The target was peptide methionine sulfoxide reductase B6 from Arabidopsis thaliana.

Target sequence: MNTSPKMEMEMKMETKAAPEAGMIKKSNEEWRTVLSPEQFKILREKSIEKRGSGEYVKLFEEGIYCCVGCGNPVYKSTTKFDSGCGWPAFFDAIPGAINRTEERAGLRYEITCTKCDGHLGHVLKNEGFPTPTDERHCVNSVALKFSSAITSQ

Starting nanobody sequence: EVQLVESGGGLVQAGGSLRLFCAASGFSISDYHVAWLRQAPGKRREWVAMITTGGGTIYADSVKDRFTISRDNAKNTVSLQMNSLKPEDTAIYFCAALAVFRDESIDSFQHWGQGTQVTVSS

This is the structural model for those sequences.
Amino acid sequence: MNTSPKMEMEMKMETKAAPEAGMIKKSNEEWRTVLSPEQFKILREKSIEKRGSGEYVKLFEEGIYCCVGCGNPVYKSTTKFDSGCGWPAFFDAIPGAINRTEERAGLRYEITCTKCDGHLGHVLKNEGFPTPTDERHCVNSVALKFSSAITSQ
Amino acid sequence: EVQLVESGGGLVQAGGSLRLFCAASGFSISDYHVAWLRQAPGKRREWVAMITTGGGTIYADSVKDRFTISRDNAKNTVSLQMNSLKPEDTAIYFCAALAVFRDESIDSFQHWGQGTQVTVSS
């Protein structure tokens, strides 16, 4: 449920639906066979990687960031920016790629992959960024796998 | 020392054109996404257009096909060509730069200009 490039000040107009049929379902034991221990902690146990440590914090190549758990494309490099937070930051997600869950503490939303329910990070809103959404999707590098858009063959 | 300065605003009749410029000093604009935003009297500031460091462009629906954003990294400038202007385009236009990469030498993740007035008369 991404907002369009248009800056719209209205609240989100619809509640995100519950995950639907077609979502990847695995037990935690199954996830441990396909994820590294660190990946499991991030995607399944909702840990946060150390500030500034992530592989993609300073990566600005053109391409697509995919959920490392299931390969679902979740972010394009064209929405990536440096917010100073110490994690990869994006101002918008690929439409339909993430779910948002409001956290009790405020204007902060947990974001999860729509295909596998893996924890990606958080969205913070209304911080005054000059972007179409004024959102900061603060995402763990460990939850992502970058695929370059450059097809040099 | 670090500045963004907008220029090129003015009064124009509906259907006319203007070109705005955003000049950076004290930092290299090549490391930034650059956006134009505008604020009409009594309204919230709205995002208008962005050009990424890689040259990709994004436009608000209200200005798509009428406005063109471009960058000139050698001159450290970004421009906004505004065609087919309408009275509802009347606003103060702001240029803003958003860091794509930051090392310890960069003072700020974003920079804002002071704005330039565009007035479109009927």

All structures and outcomes described here were computed, and none was confirmed by experiment.

The first mutant changed G to E at position 56, A to G at 99, F to A at 109 and Q to V at 110. Predicted binding was greatly improved. Binder E56 hydrogen-bonded to target T78, and V110 packed against target F129 and P130, which glutamine had only grazed. G99 kept the backbone hydrogen bond to target D82. Removing the F109 ring from target D82, S83 and G84 may have made room for binder R102, which gained a salt bridge to D82. The contributions could not be separated, and all four mutations were carried forward in the current lead.

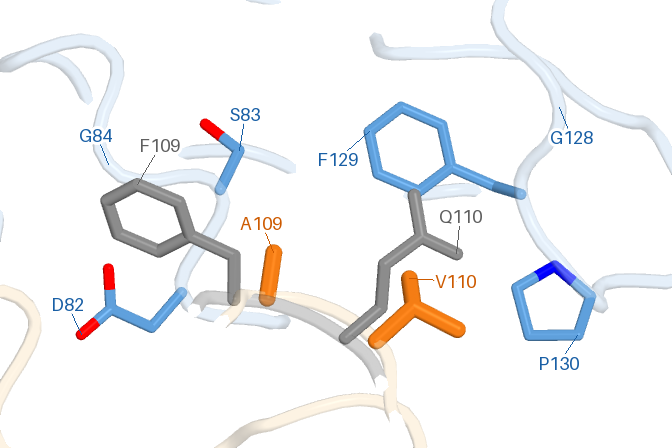
F to A at position 109 and Q to V at 110 near target D82, F129 and P130, with old side chains gray, new ones orange and target residues blue. Each close-up shows one of several predicted models, with close polar atoms joined by dashes; the description keeps to bonds found in a majority of the models.

The second mutant combined I to Q at position 58, L to R at 98 and R to Q at 102. It ranked far worse than the current lead and could not be placed reliably on the target. Binder I58 had lain against target F91, and L98 against target F81, F129 and P130, nonpolar surfaces that probably suit polar replacements poorly. Glutamine at 102 also lacked the charge to pair with target D82.

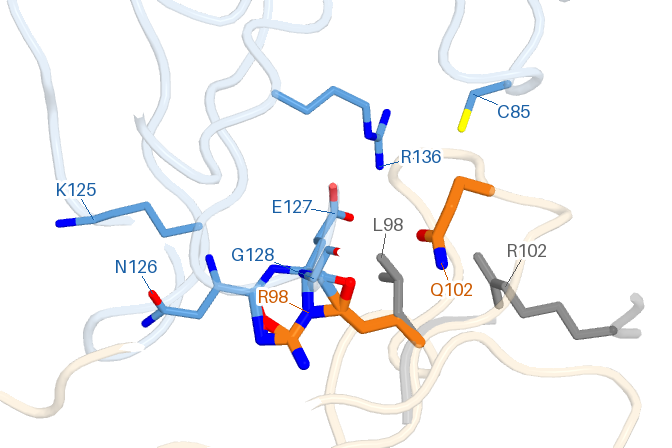
L to R at position 98 and R to Q at 102 near target C85, E127 and R136, with the old binder overlaid on the new pose.

With E to D at position 56, I to V at 58, A to V at 96 and R to Q at 102, predicted affinity fell sharply. No dependable binding geometry emerged. The first three mutations were chemically modest changes facing target T78, F91 and P130, respectively. The fourth, shared with the previous mutant, suggested that the arginine's bonds to target D82 and S83 mattered.

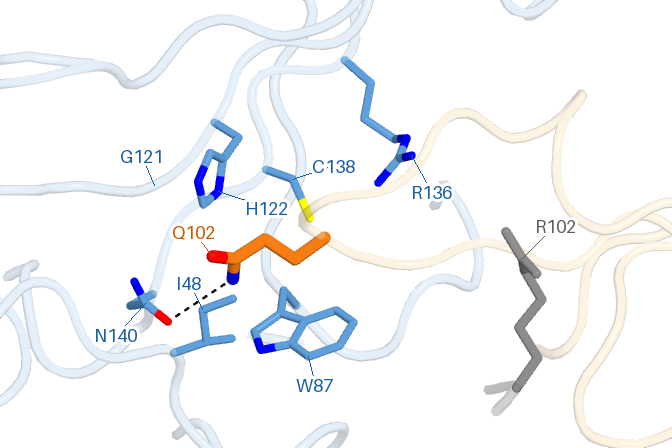
R to Q at position 102 near target W87, H122 and R136, with the old binder overlaid on the new pose.

Changing E to R at position 104 and V to P at 110 was predicted to destabilize the complex. Charge reversal removed the salt bridge from binder E104 to target K58, and proline retained target P130 but lost F129. Binder R102 also gave up its hydrogen bond to the target D82 backbone and lay near the like-charged target K58. Either mutation could have been responsible.

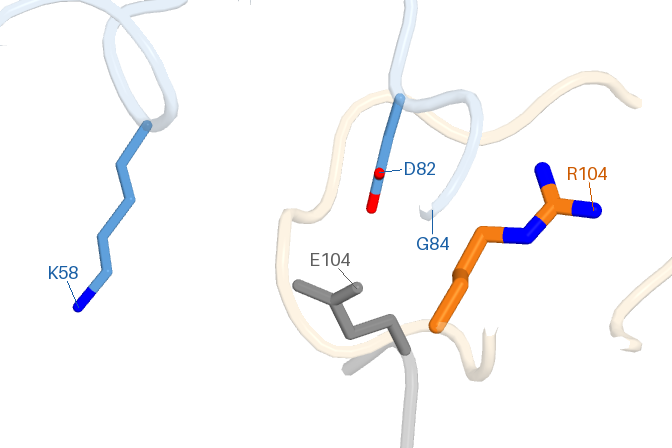
E to R at position 104 with target K58, D82 and G84.

The fifth mutant carried H to Y at position 33, I to Y at 58, L to I at 98 and E to R at 104. The modelled interaction became much weaker, and the binder shifted. Its Y33 bonded to the backbone of target T78, whereas histidine had bonded to that of K80. Binder E56 lost target T78, Y58 lacked the contact with target F91, and I98 missed target F129. R104 traded the salt bridge with target K58 for a backbone hydrogen bond.

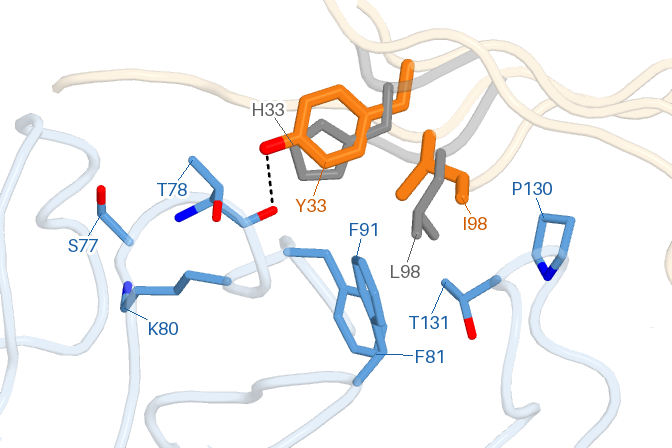
L to I at position 98 and H to Y at 33 with target T78, K80, F81 and P130.

Predicted binding was greatly reduced by F to W at position 101 together with R to Q at 102. The binder's placement was again uncertain. Tryptophan may have been too bulky beside target F60, but the loss of binder R102 was the feature common to all three poorly placed mutants so far.

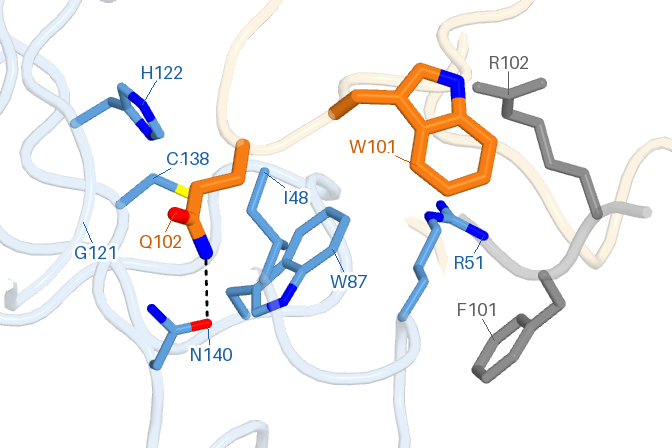
R to Q at position 102 and F to W at 101 near target R51, W87 and H122, with the old binder overlaid on the new pose.

The seventh mutant changed H to Y at position 33, M to E at 50, A to L at 96 and R to Y at 102. It ranked far worse, and its structure was too uncertain to interpret. Besides removing the arginine, it put a charge where binder M50 had covered target F91 and T131, and added bulk where A96 had met target P130. Any of these could have been costly.

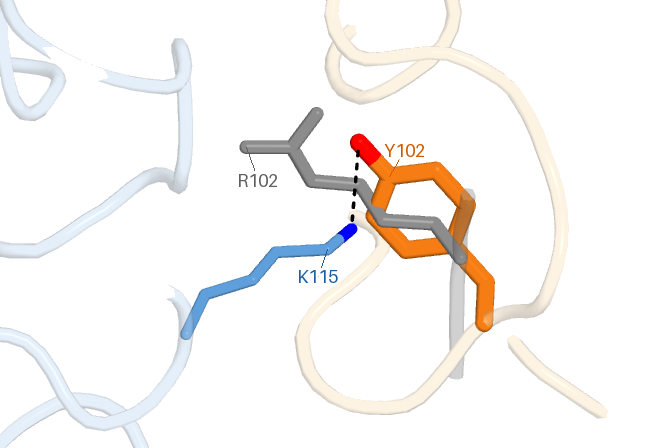
R to Y at position 102 near target K115, with the old binder overlaid on the new pose.

After Y to W at position 59, G to Y at 99 and F to I at 101, predicted affinity fell steeply. Binder position 59 made no lasting contact in either form. Y99 kept the backbone bond to target D82 and added side-chain packing there, possibly crowding binder R102, which lost its bond to the D82 backbone. I101 only brushed target F60, and binder L98 lost target F129.

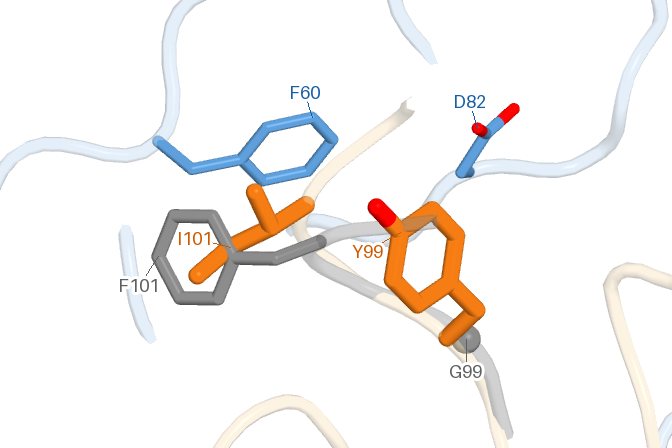
G to Y at position 99 and F to I at 101 with target F60 and D82.

The combination of E to Y at position 56, L to V at 98, F to L at 101 and R to F at 102 was predicted to destabilize the complex severely. No reliable arrangement of the two proteins was found. Phenylalanine could not reproduce the arginine's polar bonds to target D82 and S83, and the smaller residues at 98 and 101 may have covered the target's aromatic side chains less well.

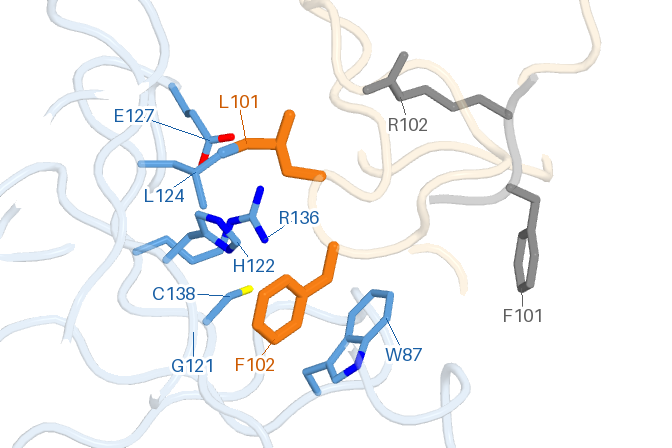
R to F at position 102 and F to L at 101 near target W87, H122 and L124, with the old binder overlaid on the new pose.

The tenth mutant combined L to I at position 98, E to R at 104 and V to P at 110. The modelled interaction got much weaker. Binder I98 lost target P130, P110 lost target F129, and R104 had no stable partner. The hydrogen bonds from binder E56 to target T78 and from R102 to the target D82 backbone also disappeared. The fourth mutant differed only in keeping L98 and suffered less, suggesting that leucine's shape fitted better than the β-branched isoleucine.

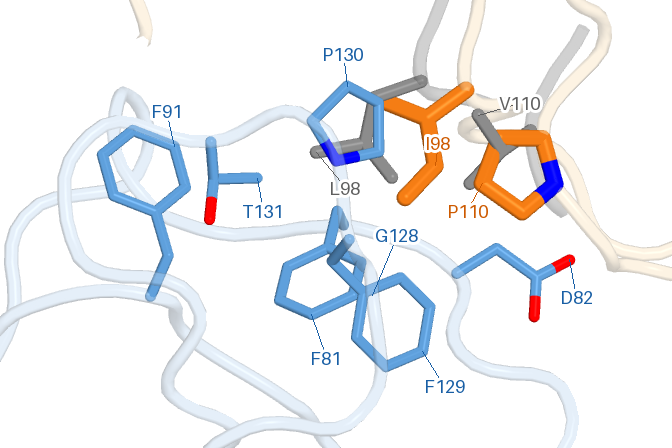
L to I at position 98 and V to P at 110 with target F81, F129 and P130.

With H to Y at position 33, D to L at 103 and V to R at 110, predicted binding was strongly reduced. Yet each new residue made contacts: Y33 kept the bond to target K80 and reached F91, L103 engaged target D82, and R110 bonded to the backbone of target E127 and G128. These gains were perhaps outweighed by losses, since binder position 110 left target P130, E56 left target T78 and I58 left target F91.

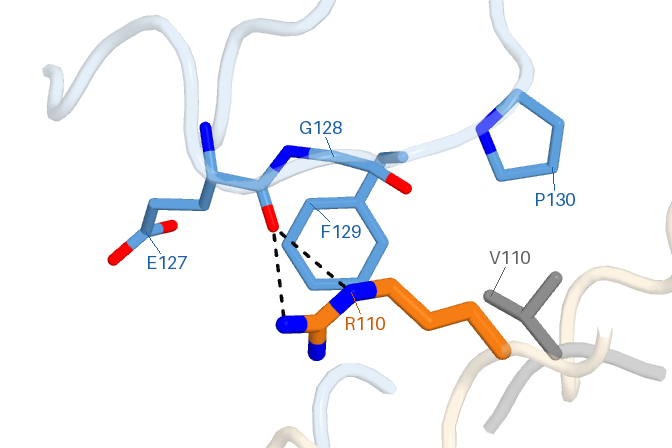
V to R at position 110 with target E127, G128, F129 and P130.

The twelfth mutant, I to Y at position 58 and D to Y at 103, ranked worse. Binder Y58 kept target F91 and extended to P132. Y103 settled against target D82, where the aspartate had made no steady contact, while binder R102 lost its packing on D82 and its bond to that residue's backbone. Competition for D82 was a plausible cause.

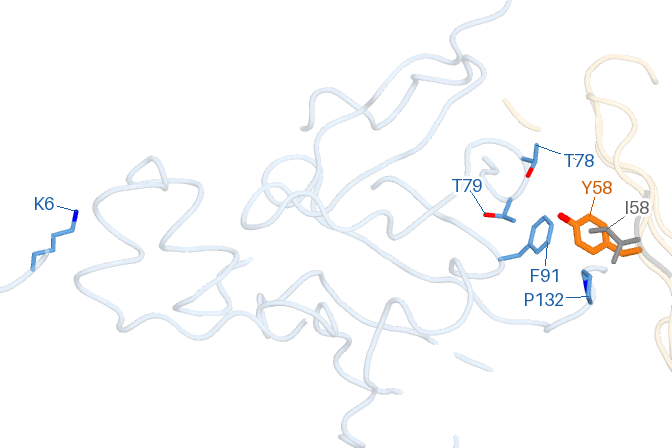
I to Y at position 58 with target T78, F91 and P132.

With T to K at position 57, I to Y at 58 and F to R at 101, predicted affinity rose slightly. Binder Y58 again spanned target F91 and P132, a surface suited to a broad ring, while position 57 remained out of steady contact. R101 packed against target F60 as phenylalanine had, so an aromatic residue was apparently unnecessary there. Binder L98 lost target P130, and R102 lost its bond to target S83. No mutation could be credited alone, and all three passed into the current lead.

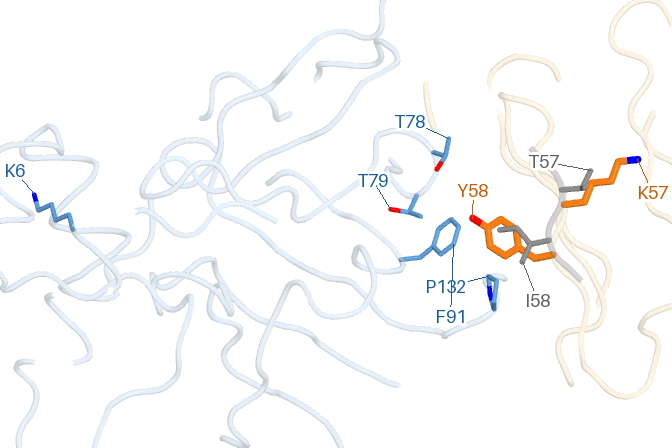
I to Y at position 58 and T to K at 57 with target T78, F91 and P132.

The fourteenth mutant carried T to I at position 52, E to I at 56, E to R at 104 and S to P at 108. Predicted binding was essentially unchanged, and the current lead was retained. The hydrogen bond to target T78, the salt bridge to target K58 and the packing of binder Y58 were all lost. Binder I52 gained packing on target T78, and P108 made no lasting contact. The contacts did not readily explain why so many losses were tolerated.

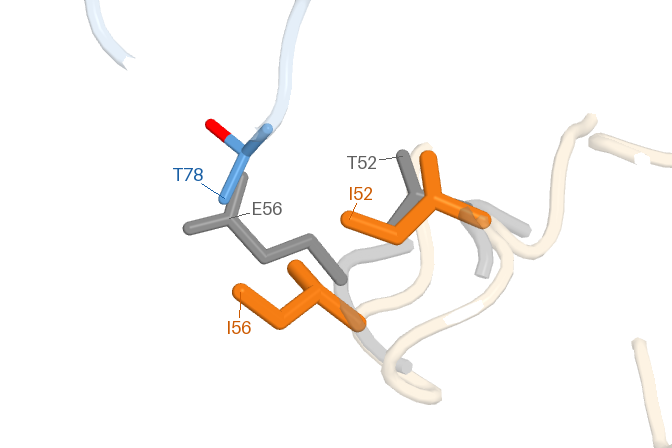
E to I at position 56 and T to I at 52 with target T78.

A mutant with only E to V at position 56 and E to R at 104 ranked about level with the current lead and was not carried forward. Binder V56 scarcely reached target T78, and R104 put a positive charge near target K58 in place of a salt bridge. Both glutamates therefore seemed dispensable in this background, despite their favorable-looking contacts.

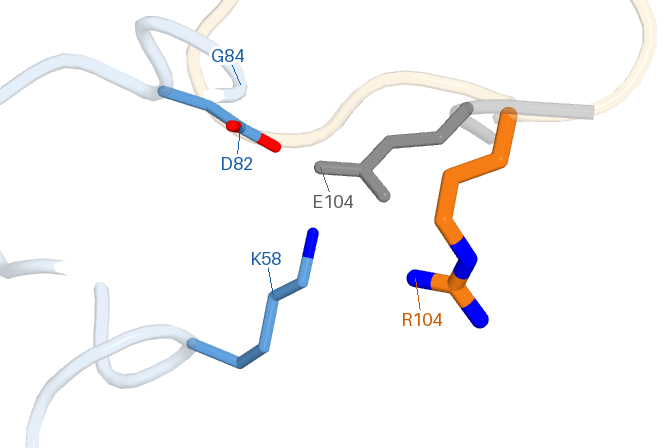
E to R at position 104 with target K58, D82 and G84.

Changing S to I at position 30 and G to A at 54 made the modelled interaction slightly stronger, and both mutations entered the current lead. Binder position 30 had no persistent contact before or after, and A54 made only glancing new contacts with target E62 and T78. These offered little explanation for the small gain.

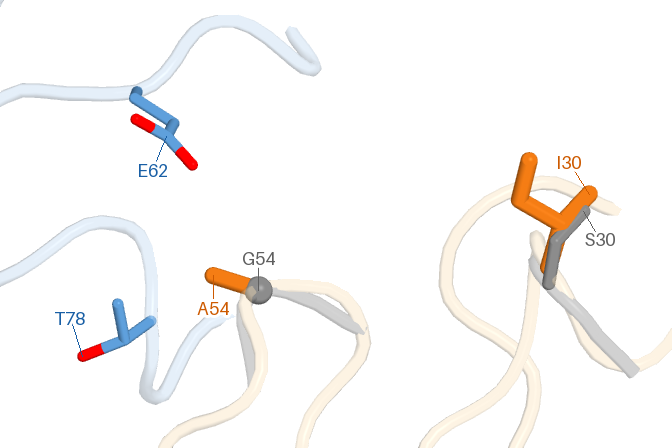
G to A at position 54 and S to I at 30 with target E62 and T78, with the old binder overlaid on the new pose.

The seventeenth mutant changed L to I at position 98, E to R at 104 and S to G at 108. Predicted binding was reduced. Binder I98 kept target F81 but exchanged F129 for P130, and binder V100 lost target F60. R104 formed a salt bridge with target D82 but sat near the positive K58, while G108 stayed out of steady contact. Because R104 had been tolerated twice, isoleucine was a likely contributor, although it was not isolated here.

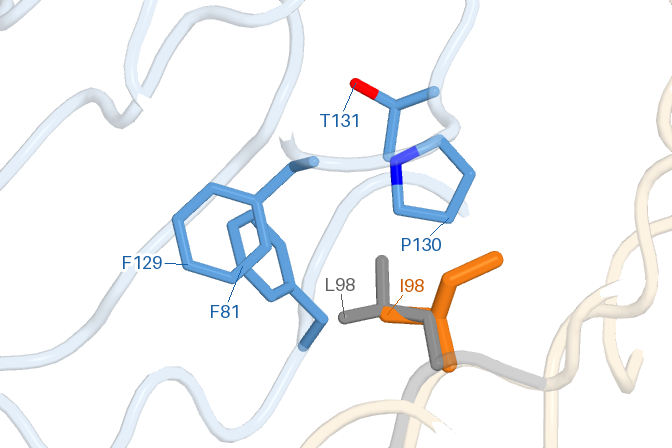
L to I at position 98 with target F81, F129, P130 and T131.

The sixteenth mutant was the best design overall. It ranked far better than the start, had a confidently predicted interface, and differed from the start by I30, A54, E56, K57, Y58, G99, R101, A109 and V110.

Final sequence: EVQLVESGGGLVQAGGSLRLFCAASGFSIIDYHVAWLRQAPGKRREWVAMITTAGEKYYADSVKDRFTISRDNAKNTVSLQMNSLKPEDTAIYFCAALGVRRDESIDSAVHWGQGTQVTVSS

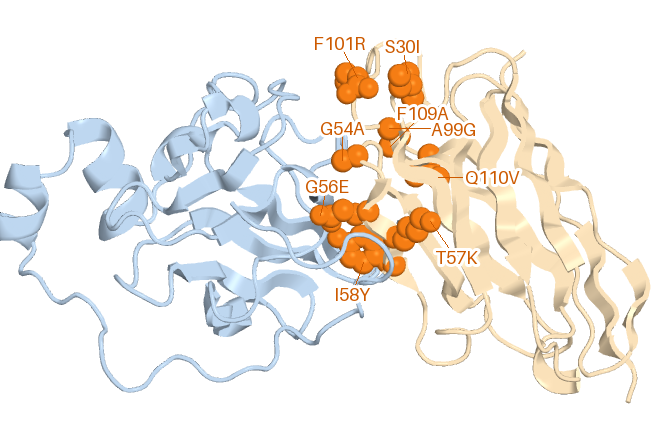
The final complex, with the target pale blue, the binder pale orange and side chains that differ from the start shown as orange spheres.

The predictions favored a binder that covered the target's nonpolar loop residues while making polar bonds to target D82. Target P130 was surrounded by binder A35, L37, A96, V110 and W112. Binder L98 met target F81 and F129, and binder W47, M50 and Y58 together covered target F91, T131 and P132. Nonpolar or aromatic side chains appeared to suit these positions, particularly leucine at 98 and valine at 110. At target D82, the preferred arrangement was arginine at binder position 102, a backbone hydrogen bond from a small residue at 99, and a small side chain at 109. Binder H33 bonded to the target K80 backbone, and V100 and R101 rested against target F60.

The predictions argued most consistently against replacing binder R102, since every mutant lacking it ranked far worse and could not be placed reliably. They also disfavored replacing L98, tyrosine at 33, bulky residues at 99 or 103, and proline or arginine at 110, although each of these was tested only alongside other mutations. The glutamates at binder positions 56 and 104 appeared more exchangeable, and extra contacts did not ensure a better rank when established ones were lost.